# Side chains at the interface of a nanobody and a Vibrio TusA protein

Our target is a Vibrio sulfurtransferase of the TusA family: MADNLLDLRSERCPMALLLAKRFIKKHTSNTMIGILVQDKSSCHDIERYIKAQGFAYSIEHDEGECLISLKKDN

We start from this nanobody: QVQLQESGGGLVQAGGSLRLSCAASGSIRRLVLTGWYRQAPGKQRELLASIFSGGITNYADSVKDRFTISRDNAKNTVYLQINSLKPEDTAVYYCNSGKFRVGAPNEEYWGQGTQVTVSS

Here is the predicted structure of the unmutated complex.
Amino acid sequence: MADNLLDLRSERCPMALLLAKRFIKKHTSNTMIGILVQDKSSCHDIERYIKAQGFAYSIEHDEGECLISLKKDN
Amino acid sequence: QVQLQESGGGLVQAGGSLRLSCAASGSIRRLVLTGWYRQAPGKQRELLASIFSGGITNYADSVKDRFTISRDNAKNTVYLQINSLKPEDTAVYYCNSGKFRVGAPNEEYWGQGTQVTVSS
Repeated sequence: MADNLLDLRSERCPMALLLAKRFIKKHTSNTMIGILVQDKSSCHDIERYIKAQGFAYSIEHDEGECLISLKKDN
Repeated sequence: QVQLQESGGGLVQAGGSLRLSCAASGSIRRLVLTGWYRQAPGKQRELLASIFSGGITNYADSVKDRFTISRDNAKNTVYLQINSLKPEDTAVYYCNSGKFRVGAPNEEYWGQGTQVTVSS
């Protein structure tokens, strides 16, 4: 399970979005992916990307952190 | 120290059902991404199902019509309902959970396993 998780809490836009895209793209279809972000703009940018790709996803906010959960199904 | 404990295994006749539990204890507050695996003797460990704390699930094709993964966040527990069991489902079943870690590689926790034995 750890290999499917990406910690981007130390990153800001635009680097956070770039790293998230690369991480998502390197995984095959039908893969569960978690991304942890602290930068609010980066959380929004990554969500927009994921939504545009059509992935099923959820976002959980806890103590200023954004956890993006998704299933790569295409 | 974080520990995962599987339970609910045992001996069951073909066609039967079991509910496996994966409970977290110690300093782990919440299971973020939890998977159920099994390993039969002489075989590689295989991922059966996974669930995020937010509810998104995934299943291996081989089990998706017989197995159901679910969670109870209040109990910090993940379940695997395994139905219509066959002798080839005989294996040790393990839960695994990933957690994010600042400044280091992500952490991964395994339980000790629970034996499921299906008789014909």

The site is mostly beta strand. The target offers a nonpolar patch around Leu5, Met32, Leu36 and Leu67, an acidic stretch from Glu60 to Glu65, and its N-terminal Met1 and Ala2. Numbering is sequential along each chain, with no antibody scheme.

Every structure here, and every verdict on binding, comes from computation rather than measurement. We compare each candidate with the baseline, the best design so far.

## Asn106Asp

We begin in CDR3, where Asn106 hydrogen-bonds to the backbone of target Ala2 and Leu5. With aspartate, the candidate underperforms in silico. Both bonds disappear, as do binder Arg29's salt bridge and binder Asn96's hydrogen bond. The likely reason is that an amide can donate hydrogen bonds and a carboxylate cannot.

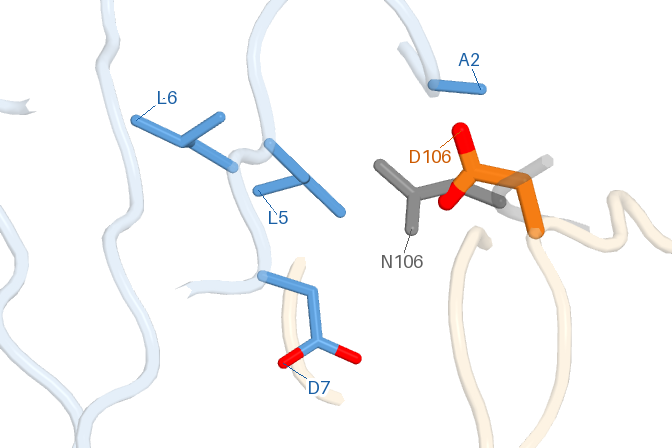
Asn106Asp near target Ala2 and Leu5, with the old side chain gray, the new one orange and target residues blue. Each close-up shows one of several predicted models, with close polar atoms joined by dashes; some don't hold up in repeat predictions, and the text doesn't count them.

## Val32Leu

Val32, in CDR1, rests against target Leu67. Lengthening it leaves computed performance about level. Leucine also reaches target Leu5, so there seems to be room, but filling it earns nothing clear. We keep valine.

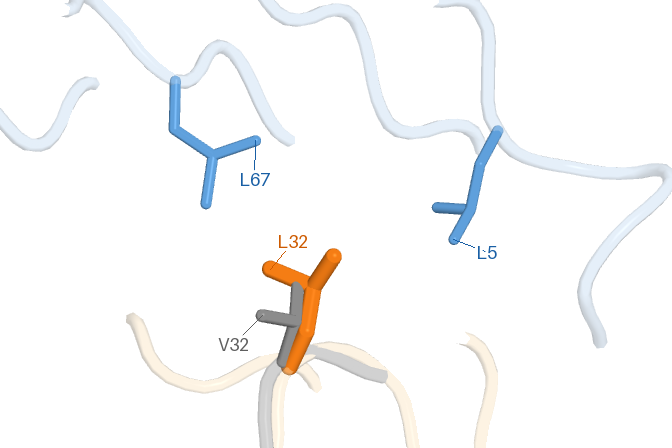
Val32Leu with target Leu5 and Leu67.

## Ile51Pro

Ile51, in CDR2, only grazes target Met32. Proline here underperforms badly in silico, and no reliable complex emerges. So little contact cannot explain that; proline probably distorts the backbone supporting the loop.

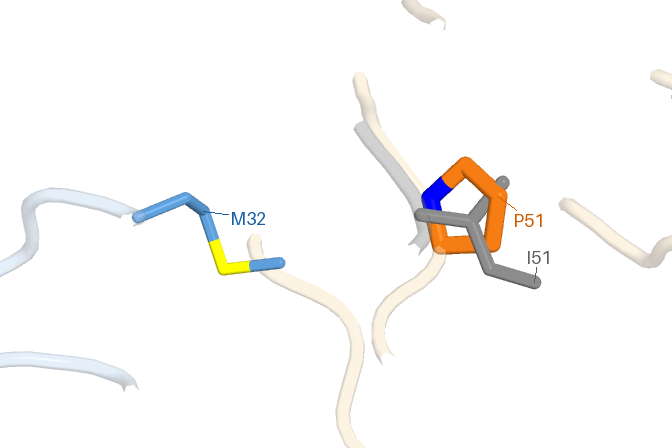
Ile51Pro overlaid on the baseline pose, near target Met32.

## Phe52Tyr, Asn96Leu and Phe100Ile

CDR2's Phe52 covers target Met32, Ile33, Gly34 and Ser69. In CDR3, Asn96 bonds to target Met1's backbone, and Phe100 spans the nonpolar patch from target Leu5 to Leu67. In silico, this trio falls far below the baseline. Its placement is uncertain, and this candidate alone cannot tell us which substitution is responsible.

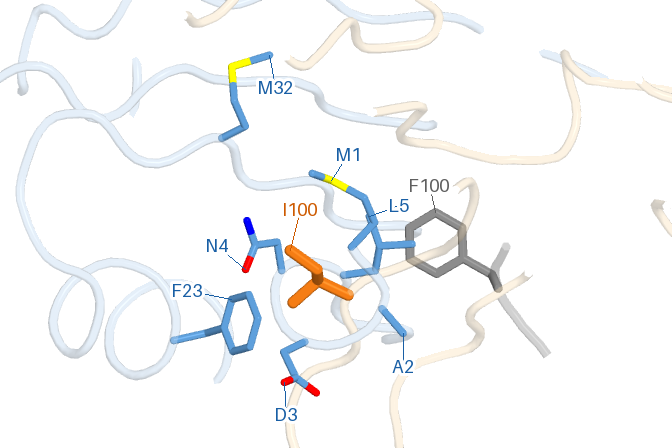
Phe100Ile overlaid on the baseline pose, with target Met1 through Leu5.

## Phe52Tyr

Now take Phe52Tyr alone, on the ring covering target Met32 through Gly34. It underperforms by a wide margin in silico, again without a dependable pose. The added hydroxyl may be crowded, or buried without a partner. It could by itself account for the previous result.

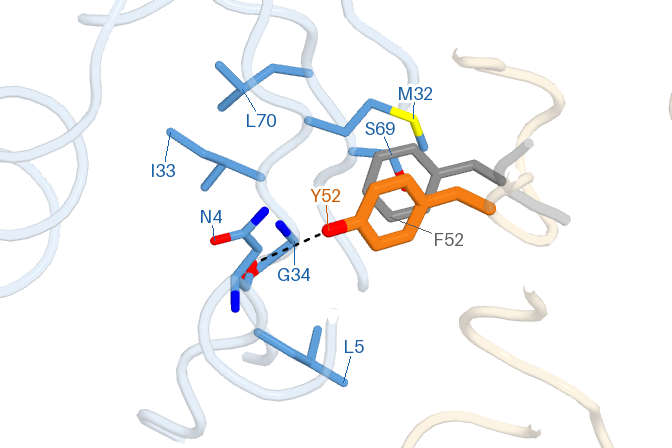
Phe52Tyr with target Met32, Ile33, Gly34 and Ser69.

## Val102Arg

At CDR3 position 102, valine merely brushes target Asp7 and Arg9. Arginine outperforms it in silico and enters the baseline. The longer side chain forms a salt bridge with target Glu65, hydrogen-bonds to Gln38 and lies against Arg9. Those gains apparently outweigh bringing two positive charges together.

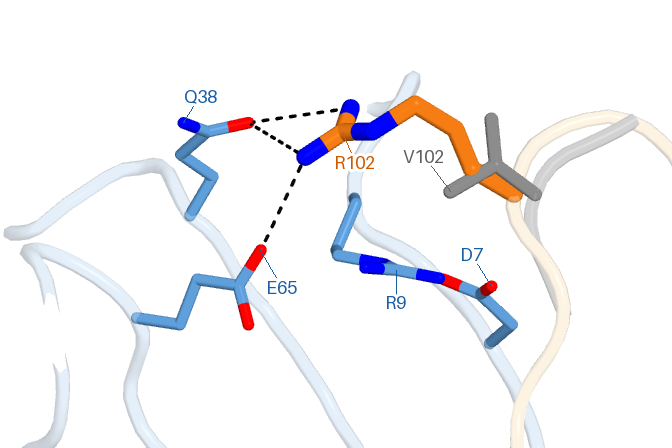
Val102Arg with target Asp7, Arg9, Gln38 and Glu65.

## Ile56Ser

Ile56, in CDR2, sits against target Met32, Ala56, Tyr57 and Ser58. The serine candidate underperforms severely in silico and cannot be placed with confidence. A small polar group presumably leaves that surface uncovered.

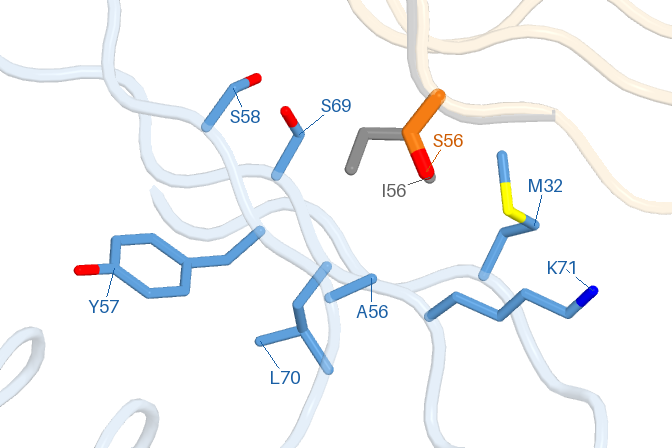
Ile56Ser overlaid on the baseline pose, near target Met32, Tyr57 and Ser58.

## Gly35Thr, Phe52Arg and Gly54Ala

CDR1's Gly35 skims target Met1, Phe52 covers the Met32 strand, and CDR2's Gly54 makes a backbone hydrogen bond to target Glu60. Together, the substitutions underperform heavily in silico, leaving no trustworthy pose. Putting charge where the phenyl ring sat is a plausible cause, though either glycine could matter too.

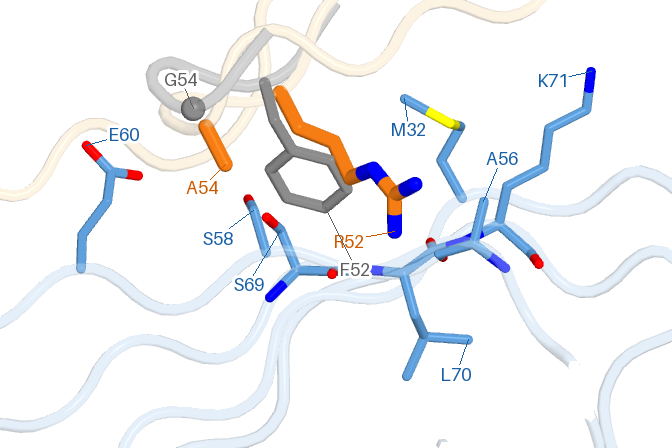
Phe52Arg and Gly54Ala overlaid on the baseline pose, near target Met32 and Glu60.

## Gly98Asn

Gly98, in CDR3, has only slight contact with target Met1, Ala2 and Leu5. This candidate outperforms in silico and becomes the baseline. Asparagine nestles against target Met1 and Ala2 and hydrogen-bonds to Ala2's backbone. That probably repays the losses nearby, including binder Asn96's bond to target Met1.

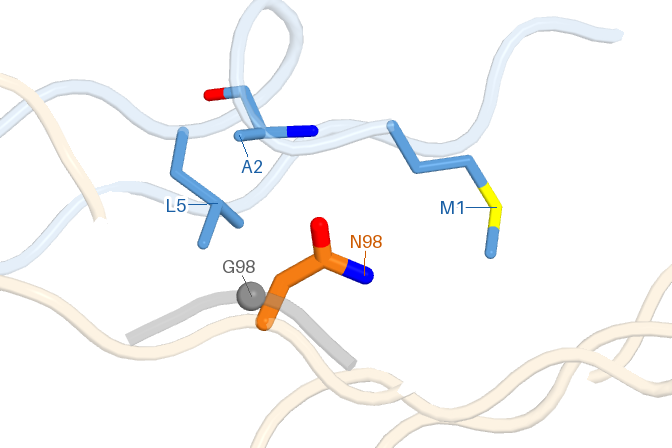
Gly98Asn with target Met1, Ala2 and Leu5.

## Ile28Thr, Ser53Thr and Phe100Ile

CDR1's Ile28 has no steady partner, CDR2's Ser53 hydrogen-bonds to target Glu60, and Phe100 lies on the nonpolar patch. In silico the combination outperforms the baseline, so we carry all three forward. Thr28 still makes no steady contact, and Thr53 keeps the bond. Ile100 retains target Leu5, Asp7 and Leu36 but gives up Leu6 and Leu67. These contacts don't explain the gain, and no single substitution can take credit.

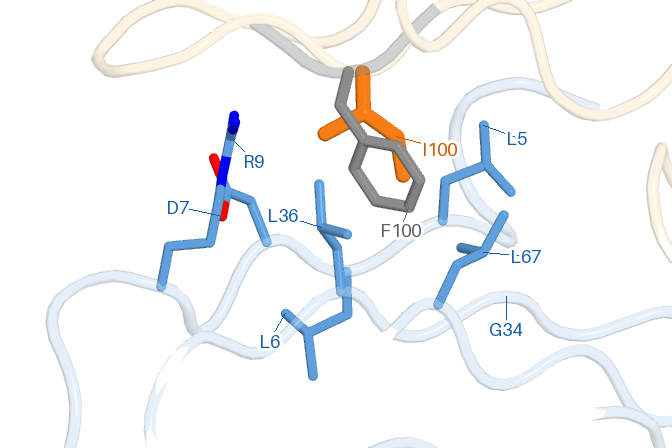
Phe100Ile with target Leu5, Asp7, Leu36 and Leu67.

## Leu33Val, Gly35Ala and Ile100Leu

CDR1's Leu33 touches target Met1, Leu5 and Met32. Gly35 lies near target Met1, and Ile100 meets Leu5, Asp7 and Leu36. These modest substitutions greatly underperform in silico. Val33 no longer reaches target Met32, while Ala35 and Leu100 keep their predecessors' partners. The shorter reach may contribute, but the contacts hardly explain so large a drop.

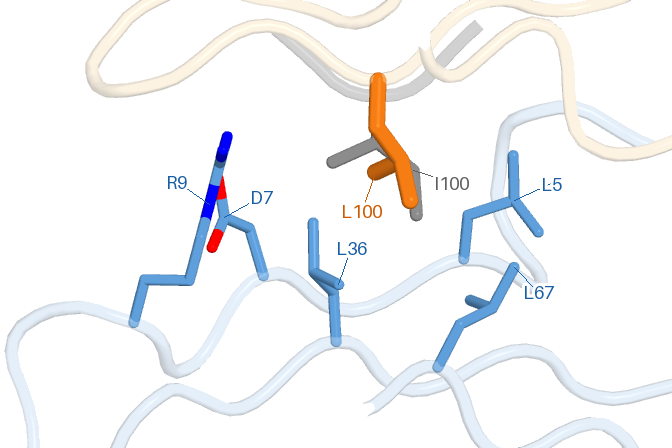
Ile100Leu with target Leu5, Asp7 and Leu36.

## Arg101Gly

Arg101, in CDR3, is only marginally in touch with target Asp7 and Arg9. Removing its side chain roughly matches the baseline in silico. Glycine makes a backbone hydrogen bond to target Arg9, and the arginine appears dispensable. The baseline is unchanged.

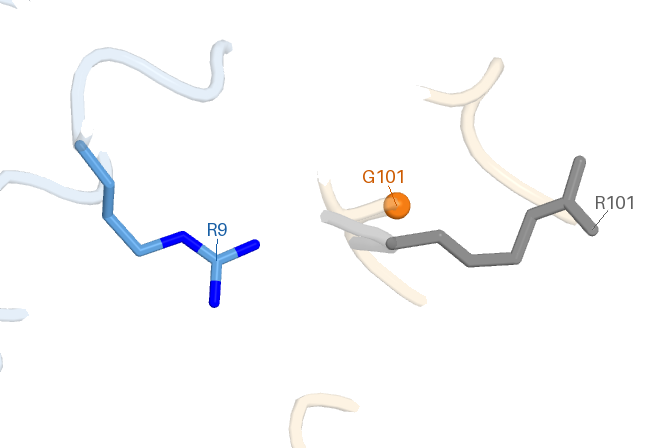
Arg101Gly with target Arg9.

## Phe52Asn, Gly54Asp and Ile100Leu

Phe52 now also touches target Leu5, Gly54's backbone bonds to target Ser58 and Glu60, and Ile100 rests on the nonpolar patch. The candidate underperforms drastically in silico, with no credible docking. Losing the ring and placing an acid beside target Glu60 are both reasonable suspects.

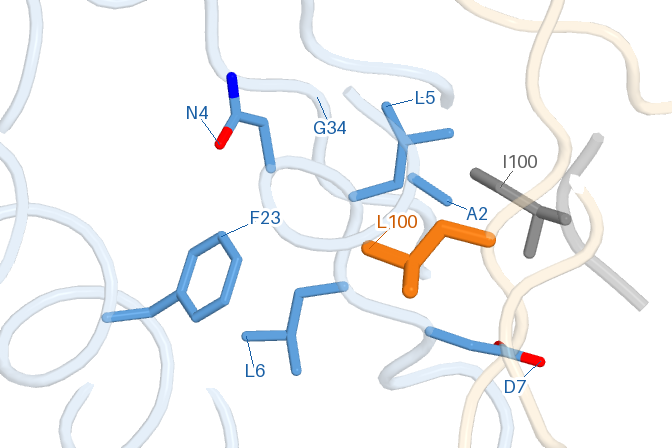
Ile100Leu overlaid on the baseline pose, near target Leu5, Leu6 and Asp7.

## Arg30Ser, Gly35Thr and Asn96Asp

CDR1's Arg30 forms a salt bridge with target Glu65, bonds to Asp62's backbone and leans on Leu36. Gly35 and Asn96 just skirt target Met1. We see a steep drop in silico. Ser30 and Asp96 hold no steady contacts, Thr35 adds little, and binder Leu33 loses target Met1 and Leu5. Both the acidic stretch and the N-terminus seem less well held.

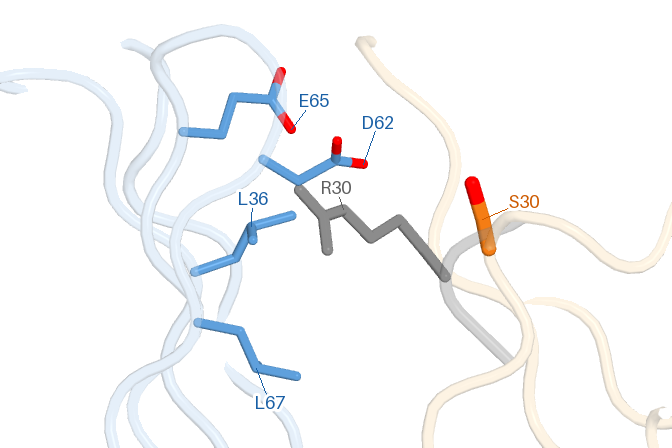
Arg30Ser with target Leu36, Asp62 and Glu65.

## Arg30Leu, Leu33Ile and Gly54Leu

Here we replace Arg30, the partner of target Glu65; Leu33, which spans target Met1, Leu5 and Met32; and Gly54, bonded to target Ser58 and Glu60. In silico, the result underperforms by a long way. Ile33 keeps its partners, but Leu30 retains only target Leu36, and Leu54 trades backbone bonds for side-chain contact. Nonpolar bulk is probably a poor exchange for those polar links.

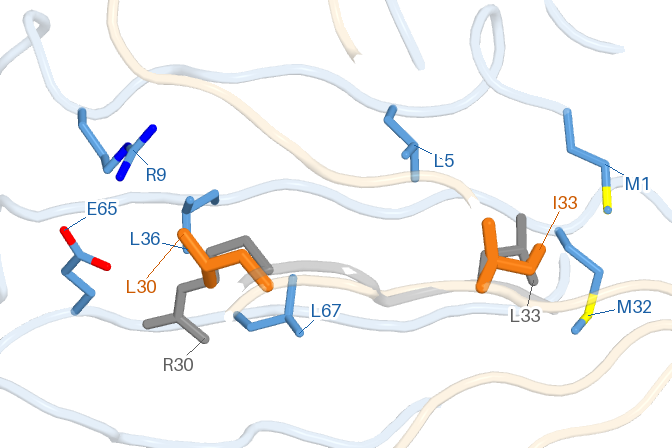
Arg30Leu and Leu33Ile with target Met1, Leu5, Met32, Leu36 and Glu65.

## Arg102Tyr, Gly103Asn and Asn106Leu

In CDR3, Arg102 pairs with target Glu65, Gly103 grazes Asp7, and Asn106 bonds to the backbone of Ala2 and Leu5. This set strongly underperforms in silico. Tyr102 and Asn103 scarcely engage the target, and Leu106 touches Leu5 without hydrogen bonding. Binder Arg29 also loses target Glu65. The missing polar links likely outweigh new contacts near the target's N-terminus.

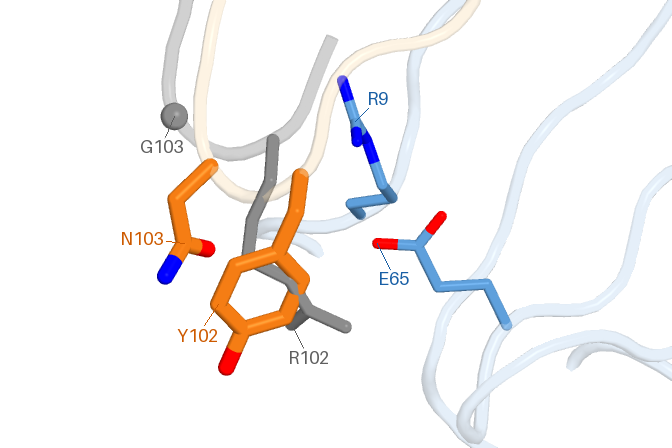
Arg102Tyr and Gly103Asn near target Arg9 and Glu65, with the old binder overlaid on the new pose.

## What this target wants

The best design carries Ile28Thr, Ser53Thr, Gly98Asn, Phe100Ile and Val102Arg. It far outperforms the start in silico, with a confidently predicted interface: QVQLQESGGGLVQAGGSLRLSCAASGSTRRLVLTGWYRQAPGKQRELLASIFTGGITNYADSVKDRFTISRDNAKNTVYLQINSLKPEDTAVYYCNSNKIRRGAPNEEYWGQGTQVTVSS

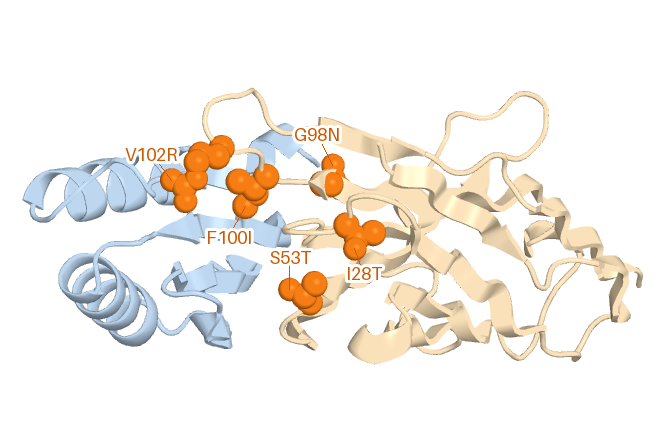
The final complex, target pale blue and binder pale orange, with substituted side chains as orange spheres.

The predictions favor a nonpolar center, with binder Phe52, Ile56, Leu33 and Ile100 covering the strands around target Leu5, Met32 and Leu36. Phe52 and Ile56 have the firmest support, since each was substituted alone.

Around that center, they favor binder arginines at 29, 30 and 102 facing the acidic stretch, especially target Glu65. Binder Thr53 and Gly54 hydrogen-bond to target Glu60, and asparagines at 58, 98 and 106 bond to the target's backbone. Binder positions 32 and 101 appear more forgiving.

The predictions argue against proline at binder position 51, polar groups at 52 or 56, and aspartate at 106. They also caution against replacing binder Arg30, Gly35 or Gly54, although that evidence comes only from combined substitutions.